Biochemist: A phenylalanine sits in a loop at this site on a PQQ-dependent sugar dehydrogenase from Alphaproteobacteria. The design facing it is a 71-residue minibinder.

Target sequence: MNKIFSFLFLMLFACESYANSIIVGNLGSKIRGEVVSTFSYPWSFSFLNNDHLLVATKPGKIWLMDSSGSKIEVENMVSVEYGGQGGMGDVVPHPNYSENYNIYFSYITSDDGGKTRYAVVDRAILRDLSSPKLESRERIWEQFPAVIGKGHFSHRIAFGPKGSVQENKIFITSGDRQMQDPAQMWDTNFGKIVRLNDDGSVPQDNPFKNRGELAKTFWTTGHRNALGLAFDQKNQLWANEMGPRHGDELNLIVPGSNYGWPLVSEGNHYNGAVIPPHDTRPEFTSPVAYWVPTLAPSGLTFYFGNEFKEWQGQAFLGGLKGKSLVRLKFKDEQVIEEERFSWRVRVRDVEVQNSGSVWVIEDGSNARLIKFSSPN

Starting binder: DDYDDDQGGEEGQTKKYIRAGFRNMYIIVLKHRTRNQLRELRENGGTLEQMRKVLRDARKELKQILAFYPD

Folding the sequences together gives this model.
């Protein structure tokens, strides 16, 4: 009885999709949503070209979807350690994919049957989009060390923009693995943002090159669990990360900076113990914005497009706990406006299509991929 | 849920599990650092005395880790 009732309730809820409806933000902006597809436990998606996108699902699949909504599993995938917060993570094409056919993806692996776990990033060739399969897979980055636990992998991937000083650089968020103090250590890459060449080799101009073998990969330190990582229109890197009990952050990522986790936070420990805020320790870089109560931010992207001309250079991020698509407007790298679009679901990832539409993917077992366009 | 690991619903059990993970993580990191220090000394003409100091310092740190993160 409960199984049948619960199934019928989920089917009715799915049939009441908000596709082709207007959503009004809390500041009055209007967007029109169209449901394009559904996925089970997605973590990320990325546009591959004008007519294709990739969706990564946590159990270990990557899907290729075309503009008609038809989707195919990519073949020759790796096995992943699915569980807790972990599994398959991000999937991102190289900025020169049209020439080199490289895609990059993060996932959780184990060398001991799942007892200890770590995030990795591989690259692979994805050439034939009519029969997609991974070829020439190569490991480019690993989280170290492998530890127990199933949380705080982060593993968001962003490429330096074409034509910028960061061209052909890859940036990867590496979570603290719920270990906290390692975010301040040099002999582990927990709680870091790393910068690599696109082949996984270490750039000679990284800020911590003289601090040790792992530290030469570090761009910044003192991070907790950054699920969003993106460049803005001025080629500046931004990350959003989950705080402890409250205090989620948006950070402008400055090379060589320490963002203070776990020594400072705008939240507190879950047991109620106080964590000093950033303003008590000026040696740490403060967030540009923070959320109390928690948003639980997910994917992050910046708007470049013509469909919402008023939103040029603004950020979009997902809210998991906050159950919203969030828009941020900036003035001189300060947030001056925050708008939330909500239809009461957790938002896992957000991307902007070259045409200027804003796409989101929901979180969960029946997650919708939604294209938002101007209602005008 | 990406934020729920710190929300404390299973906090008592999680704390015990996390403490064991902390100790093991610090030991692995110490071992890795020590191996890298010895490799660097070998590659740059280091003396046996310098290598012995690296090992002595590592042993001291291991004792500190075990004292700070008891079972």
């Amino acid at each position: 009885m409960n199984k049948i009732f619960s199934f019928l309730f989920l089917m009715l809820f799915a049939c009441e999709s908000y596709a082709n409806s207007i959503i009004v933000g809390n500041l009055g902006s209007k967007i029109r949503g169209e449901v394009v597809s559904t996925f089970s436990y997605p973590w990320s998606f990325s546009f591959l070209n004008n007519d294709h996108l990739l969706v990564a699902t946590k159990p270990g699949k990557i899907w290729l979807m075309d503009s008609s909504g038809s989707k195919i599993e990519v073949e020759n995938m790796v096995s992943v350690e699915y569980g807790g917060q972990g599994g398959m993570g991000d999937v991102v094409p190289h900025p020169n994919y049209s020439e080199n056919y490289n895609i990059y993806f993060s996932y959780i692996t184990s060398d001991d049957g799942g007892k200890t776990r770590y995030a990795v990033v591989d690259r692979a060739i994805l050439r034939d989009l009519s029969s997609p399969k991974l070829e020439s897979r190569e490991r480019i980055w690993e989280q170290f060390p492998a530890v127990i636990g199933k949380g705080h992998f982060s593993h968001r991937i962003a490429f330096g923009p074409k034509g910028s000083v960061q061209e052909n650089k890859i940036f990867i968020t590496s979570g603290d693995r719920q270990m906290q103090d390692p975010a301040q250590m040099w002999d582990t890459n927990f709680g870091k943002i790393v910068r690599l060449n696109d082949d996984g080799s270490v750039p000679q101009d990284n800020p911590f090159k003289n601090r040790g073998e792992l530290a030469k990969t570090f761009w910044t330190t003192g991070h907790r669990n950054a699920l969003g990582l993106a460049f803005d229109q001025k080629n500046q890197l931004w990350a959003n990360e989950m705080g402890p009990r409250h205090g989620d952050e948006l950070n402008l990522i400055v090379p060589g900076s320490n963002y203070g986790w776990p020594l400072v936070s705008e939240g507190n420990h879950y047991n109620g113990a106080v964590i000093p805020p950033h303003d008590t320790r000026p040696e740490f870089t403060s967030p540009v914005a923070y959320w109390v109560p928690t948003l639980a931010p997910s994917g992050l992207t910046f708007y470049f497009g013509n469909e919402f001309k008023e939103w040029q250079g603004q950020a979009f991020l997902g809210g998991l706990k906050g159950k919203s698509l969030v828009r941020l407007k900036f003035k001189d790298e300060q947030v001056i406006e925050e708008e939330r679009f909500s239809w009461r679901v957790r938002v896992r990832d957000v991307e902007v299509q070259n045409s200027g539409s804003v796409w989101v993917i929901e979180d969960g077992s029946n997650a919708r991929l939604i294209k938002f366009s101007s209602p005008n | 849920d990406d934020y729920d690991d710190d929300q404390g619903g299973e906090e008592g059990q999680t704390k015990k599990y996390i403490r064991a993970g902390f100790r093991n993580m610090y030991i692995i990191v110490l071992k890795h650092r020590t191996r890298n220090q010895l490799r660097e000394l070998r590659e740059n003409g280091g003396t046996l005395e310098q290598m012995r100091k690296v090992l002595r310092d590592a042993r001291k740190e291991l004792k500190q880790i075990l004292a700070f993160y008891p079972d």

How do they meet?

Structural biologist: None of these binders has been made or assayed, so every structure and outcome is a prediction. On the binder's first helix, I28 and H32 rest against that phenylalanine, the target's F144. Binder M25 lies against target P145, V147 and P182. Each trial changes the baseline, meaning the best design so far. Substituted positions are always the binder's, and the partners they touch are the target's.

Biochemist: Is the binder improved by D to Y at position 1, F to I at position 22 and Y to A at position 26?

Structural biologist: D1 has no stable partner, while in the first helix F22 touches M179 and Y26 touches M185. It appears not; predicted binding worsens. The variant cannot be placed reliably. Shrinking the side chains against those methionines may cost hydrophobic contact, but no single substitution can be blamed.

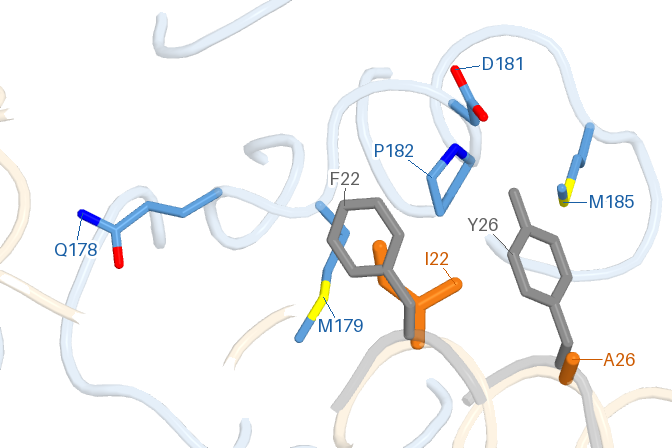
F to I at position 22 and Y to A at position 26 near target M179 and M185, with old side chains gray, new ones orange and target residues blue. Throughout, dashed lines are the polar contacts of just the one model drawn; the description keeps to bonds found in a majority of the models.

Biochemist: Is it a worse binder after Y to L at position 3?

Structural biologist: Y3, in the N-terminal loop, makes a backbone hydrogen bond to Y270. No, it is predicted to bind about the same, so the baseline stays. L3 only grazes Q85, suggesting that the original contact is dispensable.

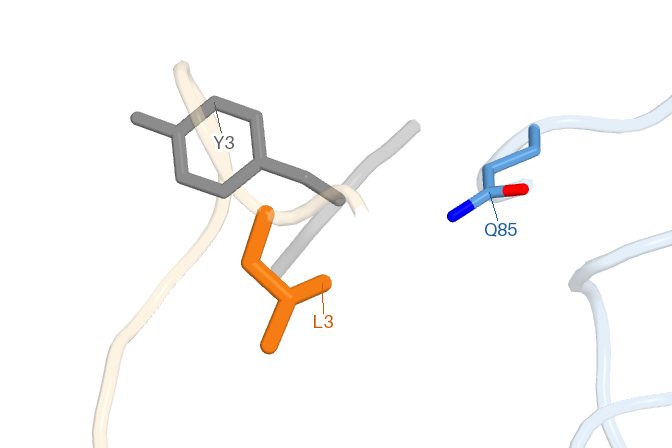
Y to L at position 3 near target Q85, with the old binder overlaid on the new pose.

Biochemist: Would V to R at position 29 make predicted binding weaker or stronger?

Structural biologist: V29 sits in the first helix against P145 and D187. Much weaker, by the prediction. No reliable pose emerges. Arginine might seem a match for that aspartate, but it is probably too long for a space that suits valine.

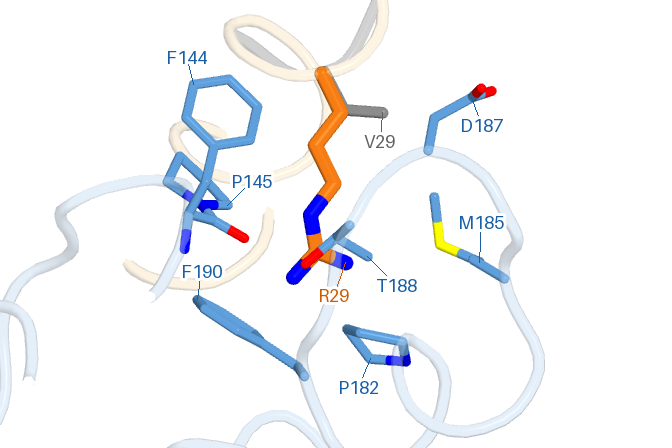
V to R at position 29, overlaid on the earlier pose near target P145, M185 and D187.

Biochemist: Consider Y to F at position 26, R to V at position 33 and R to Y at position 39. Do they raise, lower or preserve modelled binding?

Structural biologist: Along the first helix, Y26 touches M185, R33 forms a salt bridge with D187, and R39 another with E213. They lower predicted binding sharply, and the pose becomes uncertain. Lost charge pairing is a plausible cause, though the missing tyrosine hydroxyl could also matter.

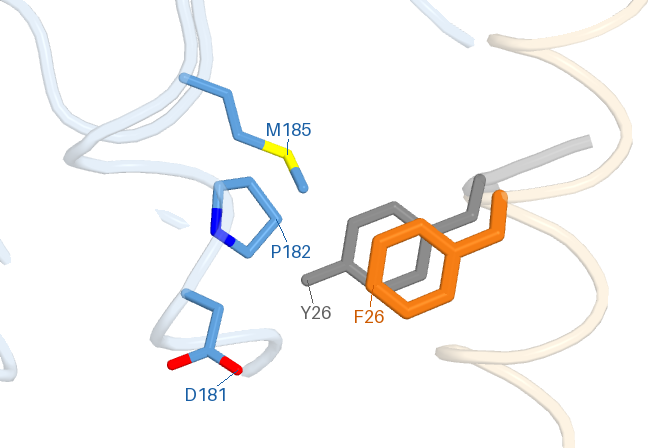
Y to F at position 26 near target D181, P182 and M185.

Biochemist: F to K at position 68: keep or toss?

Structural biologist: F68, in the second helix, has no lasting target contact. Keep; predicted binding improves greatly, and this becomes the baseline. K68 just brushes D181, and the binder shifts, its N36 and R39 losing their links to target E213. Lysine may suit the nearby acid, but so faint a contact hardly explains the gain.

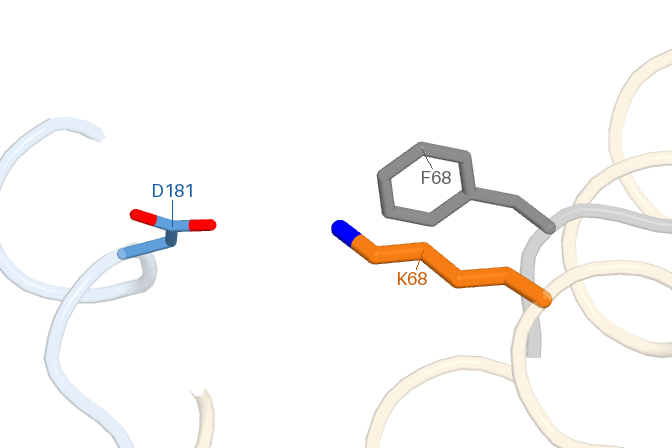
F to K at position 68 near target D181.

Biochemist: Is this baseline improved by R to K at position 39?

Structural biologist: R39 now lacks a regular partner. It appears not; predicted binding barely changes, and arginine stays. Lysine finds no partner either. The pose moves and binder D1 loses a salt bridge with target R346, apparently at little cost.

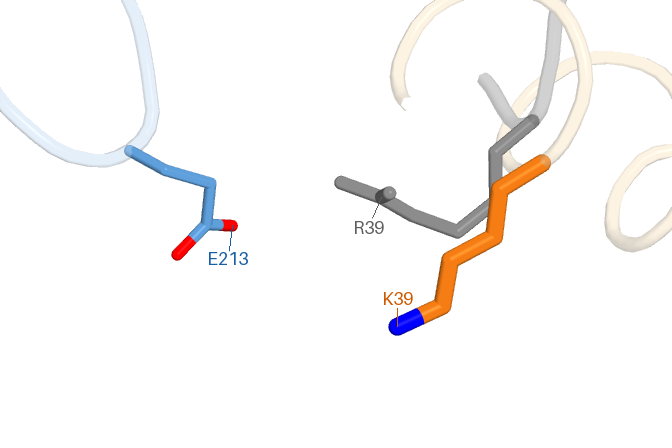
R to K at position 39, shown with target E213.

Biochemist: Is the binder worse after E to W at position 10?

Structural biologist: E10, in the loop, only skims Q180. No, it is predicted to bind far better, giving a new baseline. W10 lies against I148, G149 and Q178, and binder G9 gains a backbone-to-backbone hydrogen bond with target K150. The broad indole probably covers this patch and steadies the loop.

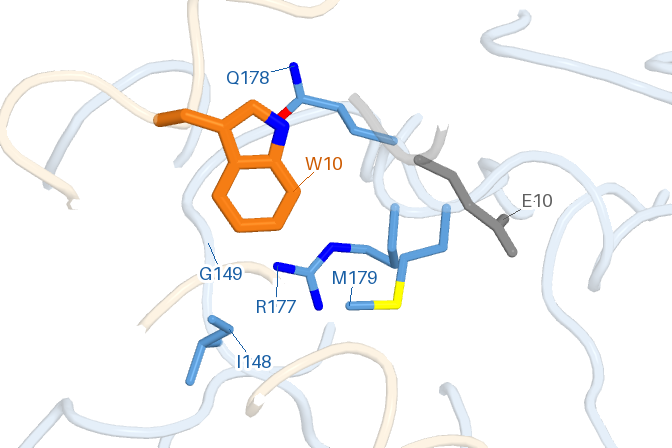
E to W at position 10 near target I148, G149 and Q178, with the old binder overlaid on the new pose.

Biochemist: Would W to R at position 10, G to E at position 21 and F to K at position 22 make expected binding weaker or stronger?

Structural biologist: W10 covers that patch, G21 in the first helix lightly meets I148 and M179, and F22 rests on M179. It is predicted to be far weaker. R10 hydrogen-bonds to the backbone of Q178, E21 meets I148, and K22 still reaches M179. Binder D4 gains polar contacts too. Putting charges against hydrophobic surface may outweigh those gains, though the substitutions cannot be separated.

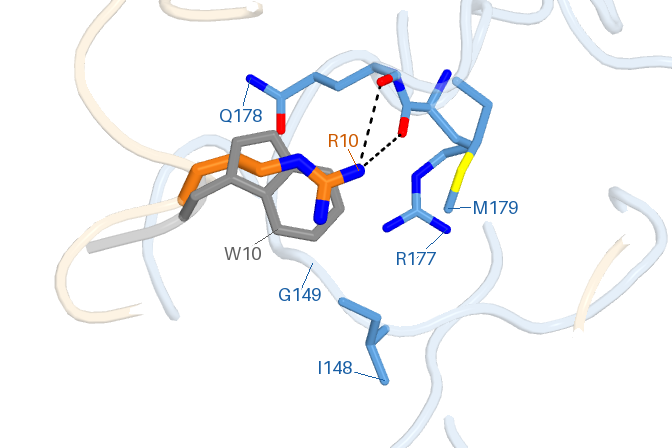
W to R at position 10 near target I148, G149 and Q178.

Biochemist: Consider G to P at position 9, F to I at position 22 and H to F at position 32. What happens to computed binding?

Structural biologist: G9 bonds to the K150 backbone, F22 touches M179, and H32 touches F144. Predicted binding is preserved, and the baseline stands. Proline cannot donate a backbone hydrogen bond, but it nestles against Q85, G151 and Q178. I22 retains M179, while F32 adds D187, E213 and L214. Gains and losses may cancel.

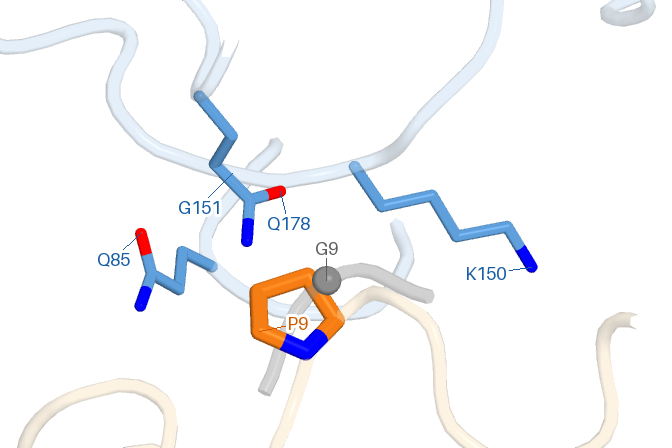
G to P at position 9 near target Q85, K150, G151 and Q178.

Biochemist: Y to F at position 3, Y to E at position 17 and H to Y at position 32: keep or toss?

Structural biologist: Y3 now grazes Q85, Y17 in the first helix leans on I148, and H32 meets F144. Keep; computed binding improves, and all three enter the baseline. F3 has no stable partner and E17 scarcely reaches I148, but Y32 spans F144, D187 and L214. Binder D5 also gains packing against target M242 and L320. The larger ring at 32 is a plausible contributor, though no trial isolates it.

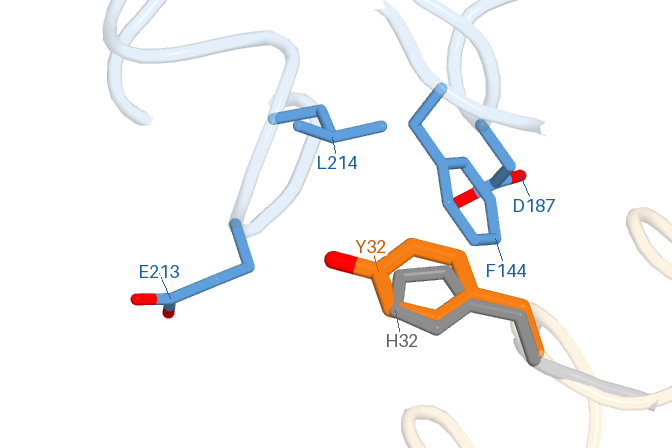
H to Y at position 32 near target F144, D187 and L214.

Biochemist: Is the binder improved by D to L at position 2?

Structural biologist: D2, near the start of the loop, has no persistent contact. It appears not; predicted binding is about equal, so aspartate stays. Some loop contacts rearrange, but leucine also finds no partner, which probably explains the indifference.

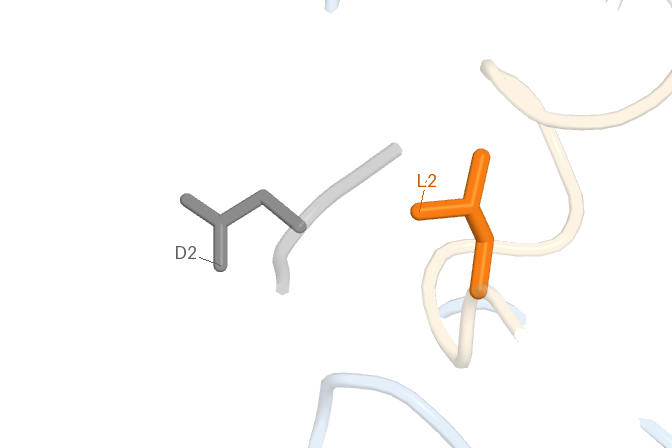
D to L at position 2, with the old binder overlaid on the new pose and no target residue close enough to draw.

Biochemist: Is it worse after D to S at position 2, G to N at position 8 and M to R at position 51?

Structural biologist: Of these, only G8 engages the target, through backbone hydrogen bonds to Q85 and Q178. No, modelled binding is about the same, and the baseline holds. S2 hydrogen-bonds to Y270, N8 rests on G84, and R51 in the second helix remains unengaged. Binder D6 loses backbone bonds to target Q85 and H152, so the loop seems merely to trade contacts.

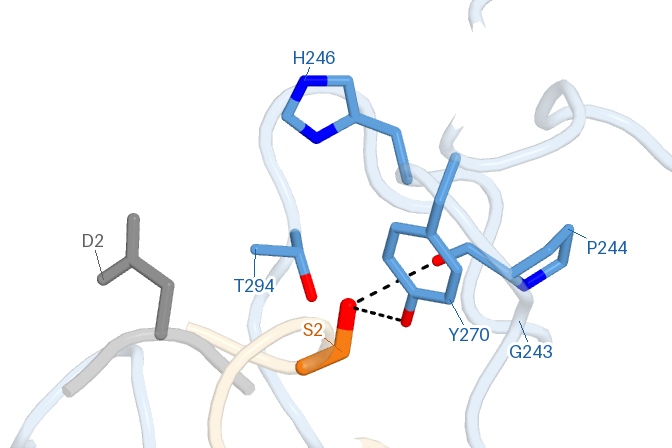
D to S at position 2 near target P244 and Y270, with the old binder overlaid on the new pose.

Biochemist: Would D to W at position 5, E to M at position 17 and I to F at position 18 weaken or strengthen predicted binding?

Structural biologist: D5, in the loop, fits against M242, A296 and L320, bonds to the K321 backbone and pairs with R346. E17 and I18 only brush I148. The substitutions are predicted to weaken it. W5 just skims Y270, M17 stays marginal, and F18 settles on I148. Binder D6 loses backbone hydrogen bonds, so tryptophan's bulk may displace the loop, though the other substitutions could contribute.

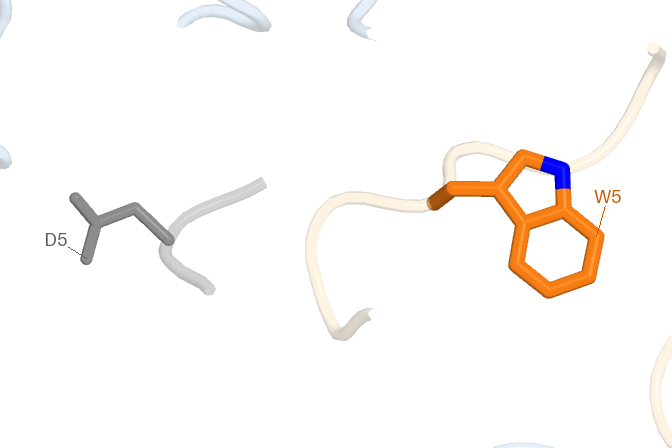
D to W at position 5, with the old binder overlaid on the new pose and no target residue near enough to show.

Biochemist: Consider G to F at position 21. Does it raise, lower or preserve modelled binding?

Structural biologist: G21 lies just within reach of I148 and M179. The substitution lowers predicted binding greatly. F21 presses on I148, but binder D5, V29 and Y32 lose their packing against target M242, T188 and D187, respectively. The ring probably acts as a wedge where the helix needs to lie close.

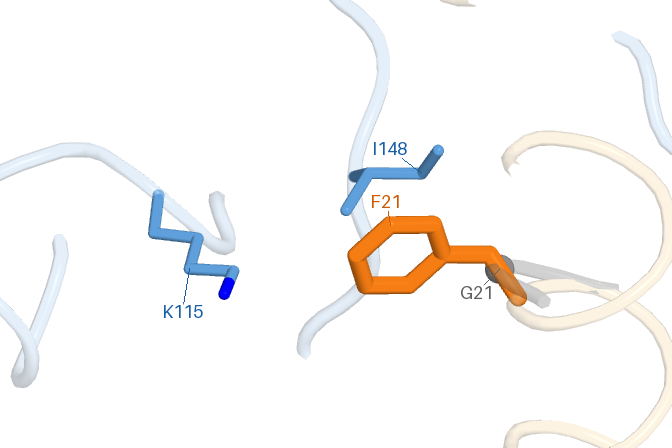
G to F at position 21 near target K115 and I148.

Biochemist: D to N at position 5: keep or toss?

Structural biologist: D5 has its salt bridge with R346, but also sits near the like-charged D363. Either; expected binding is essentially unaffected, so aspartate stays. N5 moves against Y270 and makes a backbone hydrogen bond there, while binder D2 pairs with target R348. These contacts and reduced repulsion may offset the lost bridge.

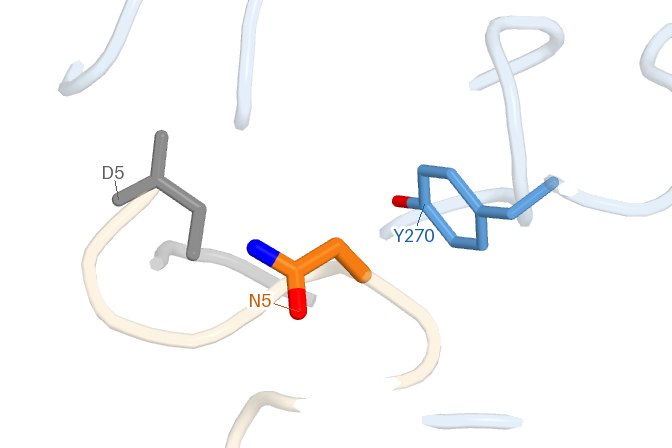
D to N at position 5 near target Y270, with the old binder overlaid on the new pose.

Biochemist: Which design comes out best overall?

Structural biologist: The one carrying F3, W10, E17, Y32 and K68. It is predicted to bind far better than the start, with a confidently modelled interface.

Its sequence: DDFDDDQGGWEGQTKKEIRAGFRNMYIIVLKYRTRNQLRELRENGGTLEQMRKVLRDARKELKQILAKYPD

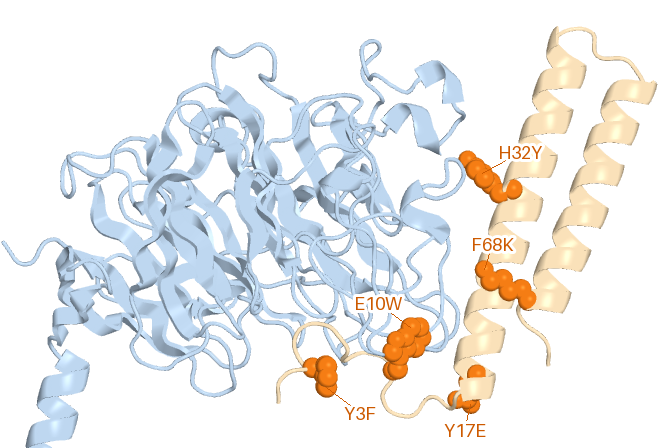
The whole final complex, with the target pale blue, the binder pale orange and side chains that differ from the start as orange spheres.

Biochemist: So what does this target want from a binder?

Structural biologist: The predictions most clearly favor tryptophan at binder position 10, against target I148, G149 and Q178, and lysine over phenylalanine at 68, for less obvious reasons. Along the first helix they favor a hydrophobic face of F22, M25, Y26, I28 and a compact V29, bordered by an aromatic at 32 near target F144 and by R33 paired with target D187. Apart from V29, that rests on contacts and grouped substitutions.

In the loop, binder residues 5 to 9 supply hydrogen bonds, with D6 pairing with target R224. Position 5 accepts aspartate or asparagine, and positions 2 and 3 seem permissive. The predictions disfavor arginine at 29 and a bulky replacement for glycine at 21. More tentatively, they argue against bulk at 5, charges at 10 and 22, and giving up Y26 or R33.